Designing a nanobody against dephospho-CoA kinase

The target is dephospho-CoA kinase: MIICVCGMIGAGKSLYCKGKNGIVSDCDELGDKEKQLDFTLENELKSENIYHITCYPTQKEREIFKNMDVKYIWINTTYSQCRNNILRRGRERDLKNMVAVLQRNEDILNRYLHSEIRFEVIDIFQTNERW

The starting nanobody, numbered sequentially along its chain, is: QVQLQESGGGLVQAGGSLRLSCAASGRTSSLHTVGWFRQAPGKEREFVTAILLNNDIANYADSVKGRFTISRDNAKNTAYLQMNSLKPEDTAVYYCAGSANGPSVLAEGYDYWGQGTQVTVSS

The two are predicted to dock like this:
């Protein structure tokens, strides 16, 4: 099964995948989205689960995954907690470009809000805002 | 199981305002998203708005943006739809919808539904 692990930058997508039984497909390790997608497709039958990490699935990913055994999850970390996580981790590329990173998170969140995908919601960090 | 109950519908003149309520009961802690849909006679149920319960971020259909506001009261397990500057084309049955999953602009994305409340906007 392909498990498409989605969420904002700083949401904890890699942390969620840590210790999972399966192959992890991460664009940050593979260089670009095309190489990541090729890796996911080449390895999806080699393990019970493959964790495809993305902020939000692209149109191409959605089309290819449409006829496959896929589950979409949303790492449900708030915008403000994502910002705090980014600052705490201190990654040089993110700290140099914080305005751009936060604007991308606004776009990612907006895509999630307008989504036609049925996301399973996963909480990594505690929140008191639920009913 | 979650139960949703709408209230606040009625008859109002164009340009007027109404406030709808959606009271949730049962396993309300399982909800992630609450939204409003509406259905005019002879039309399909259409998306109006949805709110994420963990951070109060909301999405609105273009046709209501700037006129409608969704909000919630966590202590009462209640969502509200404030409808301002109402137009005759806003006439519909309004449905509250809830999901344990992420938000959707499609009705199929929601697991729990109220019975609906009629809103009628006269010229």
């Amino acid at each position: 099964m392909i498990i498409c692990v989605c969420g904002m930058i700083g949401a904890g997508k890699s942390l969620y995948c840590k210790g999972k039984n399966g192959i992890v497909s991460d664009c940050d390790e593979l260089g670009d989205k095309e190489k990541q997608l090729d890796f996911t497709l080449e390895n999806e039958l080699k393990s019970e689960n493959i964790y495809h990490i993305t902020c939000y699935p692209t149109q191409k990913e959605r089309e290819i995954f449409k006829n496959m055994d896929v589950k979409y999850i949303w790492i449900n970390t708030t915008y403000s907690q994502c910002r705090n996580n980014i600052l705490r981790r201190g990654r040089e590329r993110d700290l140099k470009n914080m305005v751009a990173v936060l604007q991308r998170n606004e776009d990612i969140l907006n895509r999630y809000l307008h989504s036609e995908i049925r996301f399973e919601v996963i909480d990594i960090f505690q929140t008191n805002e639920r009913w | 199981q979650v139960q949703l109950q709408e209230s606040g519908g009625g008859l109002v003149q164009a340009g007027g305002s109404l406030r709808l309520s959606c009271a949730a009961s049962g396993r309300t802690s399982s909800l992630h998203t609450v939204g409003w849909f509406r259905q005019a006679p002879g039309k399909e149920r259409e998306f109006v708005t949805a709110i994420l319960l963990n951070n109060d971020i909301a999405n609105y259909a273009d046709s209501v943006k700037g006129r409608f506001t969704i909000s919630r009261d966590n202590a009462k397990n209640t969502a509200y739809l404030q409808m301002n500057s109402l137009k005759p084309e806003d006439t519909a049955v309004y449905y509250c919808a809830g999901s344990a999953n992420g938000p959707s602009v499609l009705a199929e994305g929601y697991d729990y539904w109220g019975q609906g409340t009629q809103v009628t906007v006269s010229s």

All structures and binding effects described here are predicted by computation, and none has been measured.

What happens with the nanobody edits S29L/H32F in CDR1, where S29 grazes the target's R130 and W131, and H32 hydrogen-bonds to its Y112 and rests against V121? Predicted affinity falls sharply, so the starting design remains the template, the best design so far and the one to which edits are made. The mutant cannot be placed on the target with confidence. Phenylalanine lacks histidine's hydrogen-bonding nitrogens, which may matter, but the effects of the two edits cannot be separated.

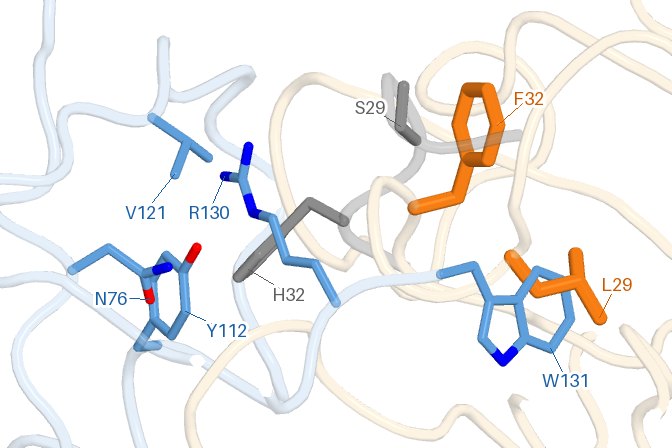
S29L/H32F is laid onto the earlier design's pose, with old side chains in gray, new ones in orange, and target residues including Y112, V121, R130 and W131 in blue. Only one of the repeated predictions is pictured each time, with dashes for its possible hydrogen bonds; the text follows the consensus of the predictions, so the two can differ.

In CDR3, N101 lies against the target's R118 and F119, while D111 forms a salt bridge with R118. How does N101Y/D111L fare? Predicted affinity is about the same, and the template is kept. The tyrosine retains both contacts and also reaches target E120, but the leucine finds no steady partner, and binder G109 loses its backbone hydrogen bond to R118. The added contact may offset the losses, or the salt bridge may contribute little.

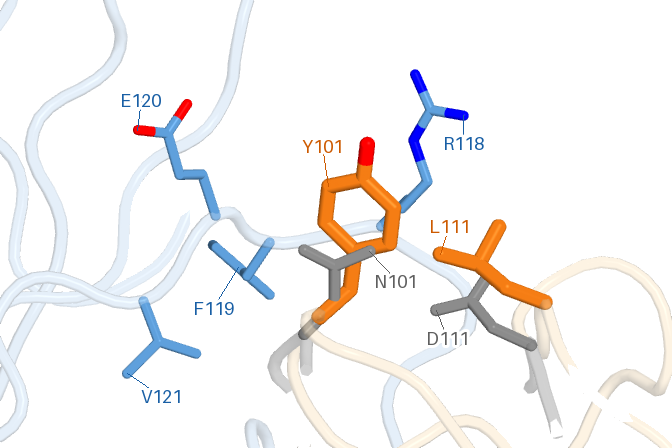
N101Y/D111L is shown with target residues R118, F119, E120 and V121.

What does I57S do in CDR2, where the isoleucine sits against the target's helical residues L109 and L113? It is expected to enhance affinity, and this mutant becomes the template. Serine touches only L113, and binder H32 loses its hydrogen bond to target Y112. These contacts do not explain the gain, although a smaller side chain might let the loop settle more comfortably beside the helix.

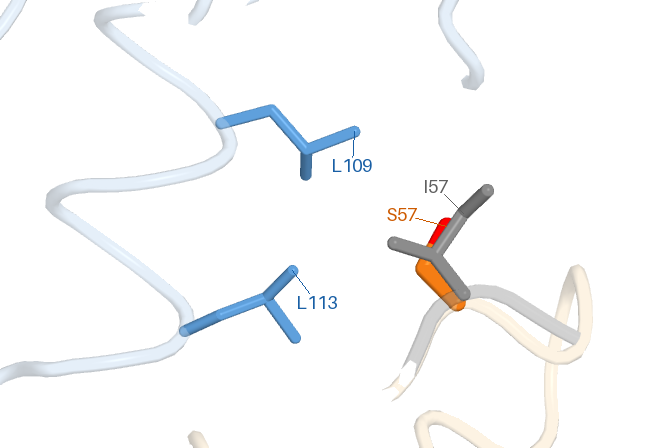
I57S is shown beside target residues L109 and L113.

E108 in CDR3 hydrogen-bonds through its backbone to target R118. What follows from E108S? Predicted affinity hardly moves, so the edit is not carried forward. The serine only brushes R118, and the backbone bond is gone. This suggests that neither that bond nor the glutamate's negative charge contributes much, despite the arginine nearby.

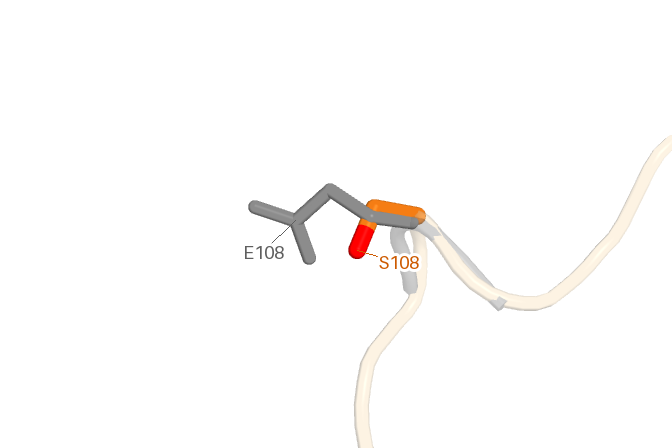
E108S is shown with no target residue close enough to be drawn.

How does S29H affect the complex, given that this CDR1 serine makes only glancing contact with target R130 and W131? The complex is predicted to be about as stable as before, and the template stands. Histidine skims the same two residues just as lightly. The position probably lies at the rim of the interface, where a larger side chain can fit without adding anything.

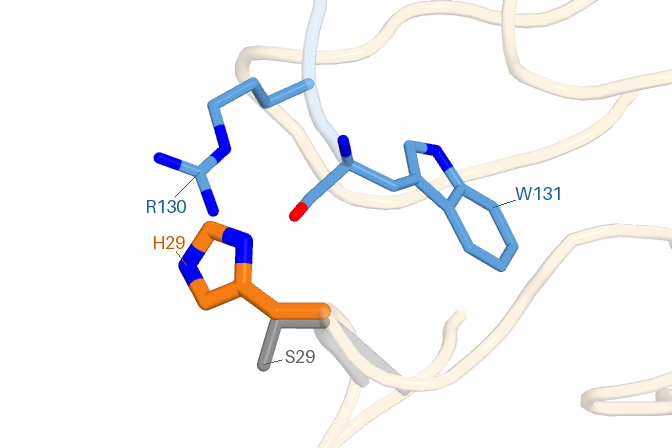
S29H appears near target residues R130 and W131.

In the template, H32 touches target V121 and R130 and hydrogen-bonds to the latter, while P103 in CDR3 rests on target Y112 and L113. What is the effect of H32F/P103E? The pair is predicted to destabilize the complex severely and is dropped. No reliable binding arrangement emerges, so the new contacts are unknown. Losing histidine's polar bond and placing a charge against a hydrophobic patch are both plausible causes. Both mutants containing H32F have fared badly, but neither tests it alone.

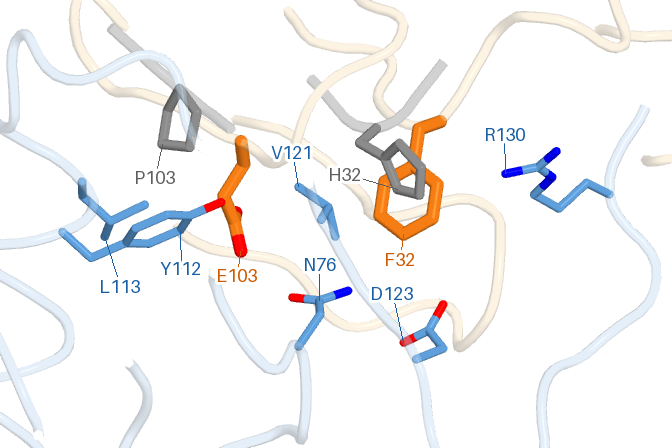
H32F/P103E is shown with target residues including Y112, L113, V121 and R130.

N59 in CDR2 lies against target L113 and H114, hydrogen-bonding to H114 and to the backbone of L113. What happens when it changes together with the lightly engaged binder S29, in S29M/N59H? Predicted affinity falls steeply, and neither edit is kept. M29 still only grazes target R130 and W131, while H59 touches L109 and L113 but makes neither hydrogen bond. Contacts shift across CDR2: L52 leaves target Y112 and L113, N55 leaves T78, N54 gains bonds to D123 and N128, and D56 gains one to N128. Since position 29 tolerated histidine, N59H is the likelier cause, though it is not isolated.

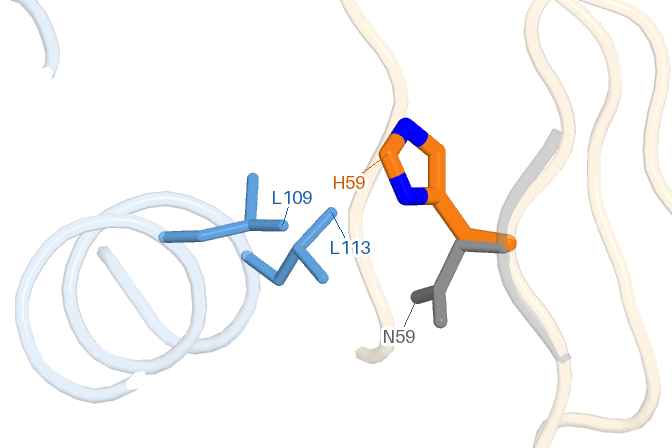
N59H is shown with target L109 and L113, the old binder laid onto the new pose.

G109 in CDR3 is only just in contact with target R118. What comes of giving it a side chain with G109Q? The edit is expected to reduce affinity, so glycine stays. Q109 lies against R118, bonds to it through its own backbone, and hydrogen-bonds to the backbone of target E116. Binder S104 gains a bond to the backbone of target S115, while binder E108 loses its bond to R118. The added contacts do not account for the decline; perhaps the loop depends on glycine's flexibility.

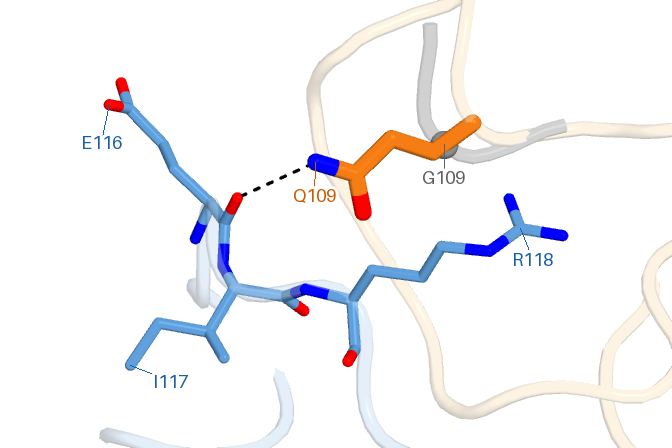
G109Q is drawn with target residues E116, I117 and R118.

What if P103W puts a large aromatic ring where the binder's proline meets target Y112 and L113? Predicted affinity drops far below that of the template, which is retained. Tryptophan contacts both residues and hydrogen-bonds to their backbones. Elsewhere in CDR3, G102 loses its backbone pairing with target F119, N101 trades contact with target R118 for a backbone bond to V121, and V105 reaches target E116. The likely reading is that extra bulk, or the loss of proline's rigidity, pulls the loop out of its preferred alignment.

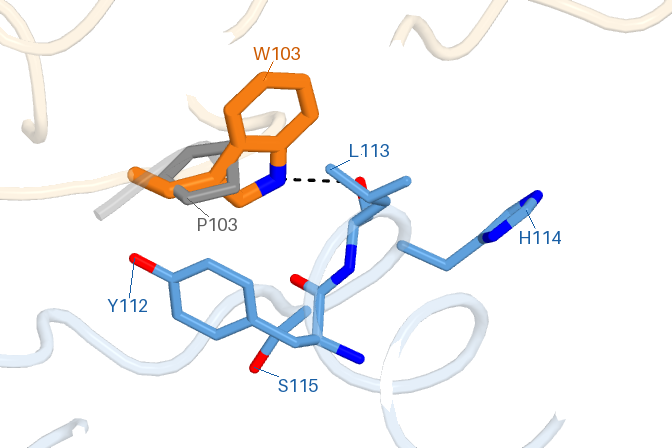
P103W is shown against target residues Y112, L113, H114 and S115.

S104 in CDR3 lightly brushes target S115 and E116. How much difference does the extra methyl group of S104T make? It is predicted to destabilize the complex greatly, and the edit is discarded. Threonine gains a hydrogen bond to the backbone of S115, so the contacts leave the result unexplained. One possibility is that a side chain branching so close to the backbone strains this part of the loop.

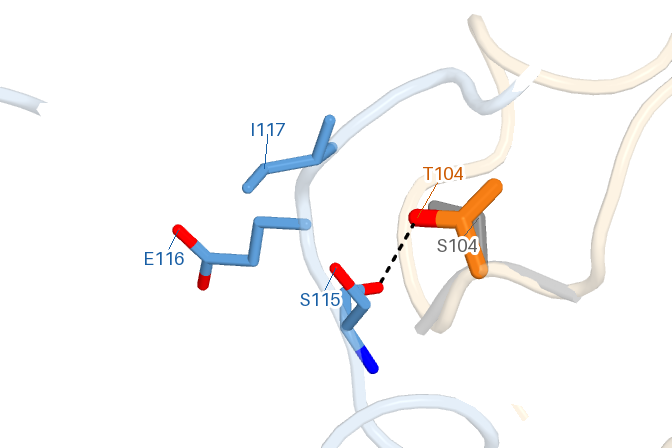
S104T appears with target residues S115, E116 and I117.

N55 in CDR2 rests against target T78. What does lengthening it by one methylene group, in N55Q, do? Predicted affinity rises sharply, and N55Q joins I57S in the template. Glutamine keeps the T78 contact and adds a hydrogen bond to the backbone of target Y79. The longer side chain probably lets its amide reach a partner that asparagine could not, without disturbing neighboring contacts.

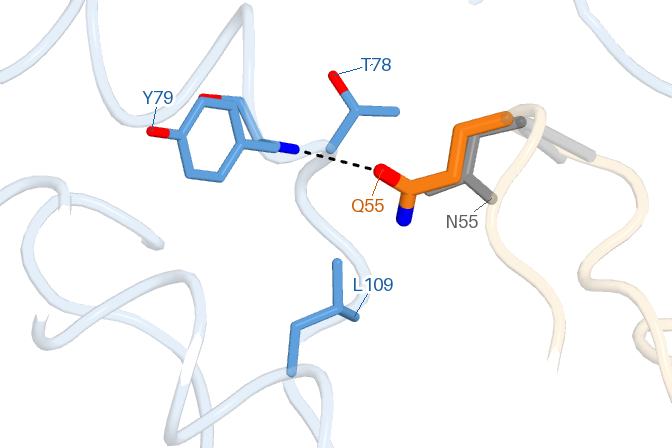
N55Q is shown with target residues T78, Y79 and L109.

What is the result of G102D, at a CDR3 glycine whose backbone hydrogen-bonds to the backbone of target F119? The edit is expected to reduce affinity drastically and is not adopted. The mutant has no dependable modelled position on the target. Backbone pairing brings two chains close together, so there may be no room for aspartate, and burying its charge could add a further cost.

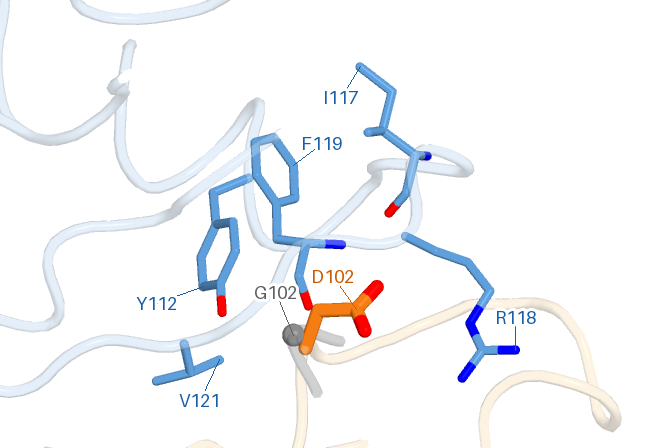
G102D is drawn among target residues Y112, I117, R118, F119 and V121.

How does S104A compare with the template, whose serine skims target S115 and E116? Predicted affinity is essentially unchanged, and serine stays. Alanine grazes target L113 and S115. Binder H32 gains contact with target Y112 and R130, and N54 swaps a bond to the backbone of target N76 for one to that of R130. Meanwhile, binder N74 loses its bond to target W131, and P103 its contact with Y112. The hydroxyl seems dispensable, which fits the idea that threonine's trouble is its size or branching.

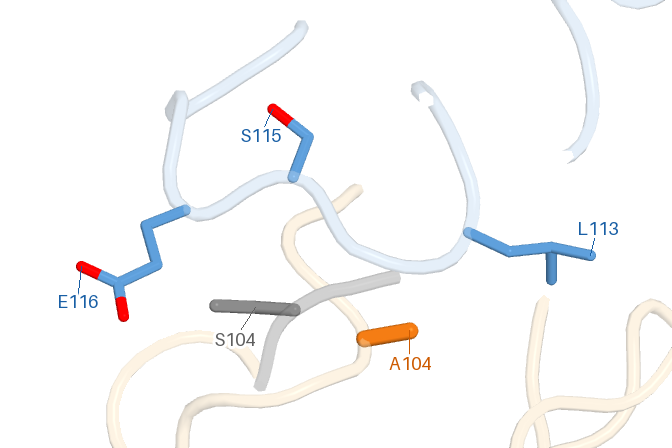
S104A is shown near target residues L113, S115 and E116.

L53 in CDR2 lies against W131, the target's last residue. What happens with the smaller, more polar side chain of L53T? The predicted stability of the complex stays about level, so the template keeps leucine. Threonine still contacts W131. Binder H32 gains a bond to target R130 and R72 one to the backbone of target E129, while binder T28 leaves W131 and G109 loses its bond to target R118. Several binder residues surround the tryptophan, which may be why trimming this one matters little.

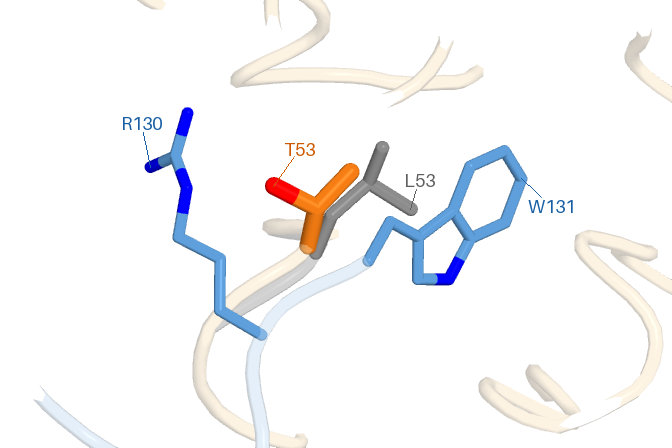
L53T appears beside target residues R130 and W131.

The binder's Q55 touches target T78 and bonds to the backbone of Y79, and its P103 sits on target Y112 and L113. Where does Q55N/P103A leave the design? Predicted affinity falls a long way, and the template is unchanged. N55 keeps T78 but loses the Y79 bond. A103 touches Y112 and bonds to it through its own backbone, but no longer reaches L113. Undoing the favorable N55Q could explain much of the fall, so the alanine's share is uncertain.

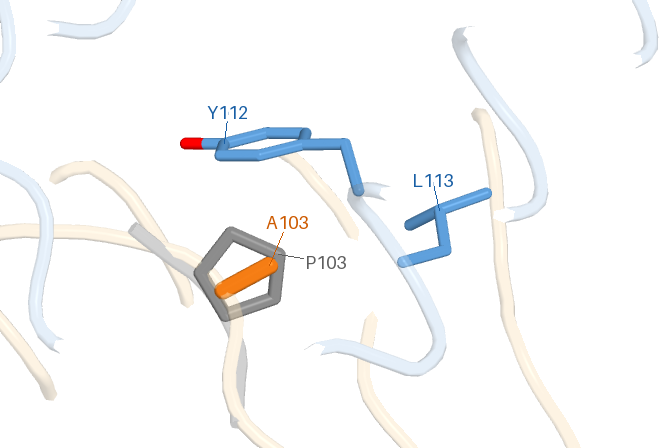
P103A is shown with target residues Y112 and L113.

D56 in CDR2 has no steady contact with the target, while N101 in CDR3 lies against target R118 and F119. What does D56G/N101A do? The pair is predicted to stabilize the complex, and both edits enter the template. G56 likewise has no steady partner, A101 touches only R118, and binder N54 shifts its contact from target T78 to N128. These changes offer no clear explanation. Glycine may let CDR2 relax, or alanine may fit better beside R118, but neither edit can be credited alone.

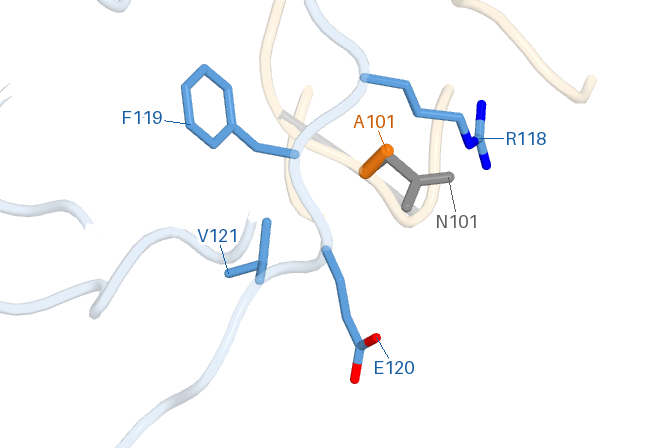
N101A is drawn with target residues R118, F119, E120 and V121.

The best design overall carries N55Q/D56G/I57S/N101A, with a confidently modelled interface and far higher predicted affinity than the start. Its sequence is: QVQLQESGGGLVQAGGSLRLSCAASGRTSSLHTVGWFRQAPGKEREFVTAILLNQGSANYADSVKGRFTISRDNAKNTAYLQMNSLKPEDTAVYYCAGSAAGPSVLAEGYDYWGQGTQVTVSS

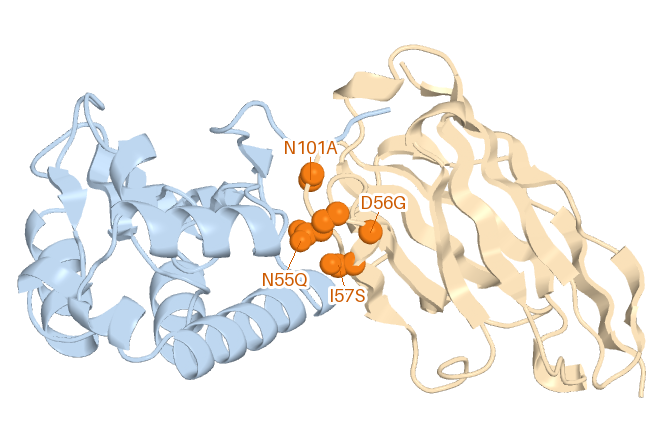
The whole final complex is shown with the target in pale blue, the binder in pale orange, and side chains that differ from the start as orange spheres.

The predictions favor a binder that surrounds the target's W131 with largely nonpolar side chains, including A24, L31, V34, L53 and A79, while its N74 hydrogen-bonds to that tryptophan and R72 pairs with target E129. Of these positions only 53 is tested, and it accepts threonine. Along the target's Y112 to H114 helical stretch, they favor hydrophobic contact from binder L52 and P103 and a hydrogen-bonding amide at 59. The rest of CDR2 does best with glutamine at 55, long enough to reach the backbone of target Y79, and a small serine at 57. Glycine at 56 and alanine at 101 are favored as a pair.

In CDR3, the predictions favor preserving the shape that lets G102 and V105 pair with the backbones of target F119 and S115. That means keeping glycine at 102 and 109, proline at 103, and serine or alanine at 104. Added bulk, branching or charge at these positions is best avoided, even when it brings new hydrogen bonds. Replacing binder H32 or N59 also looks risky, though that evidence comes only from paired edits, whereas positions 29, 108 and 111 appear more forgiving.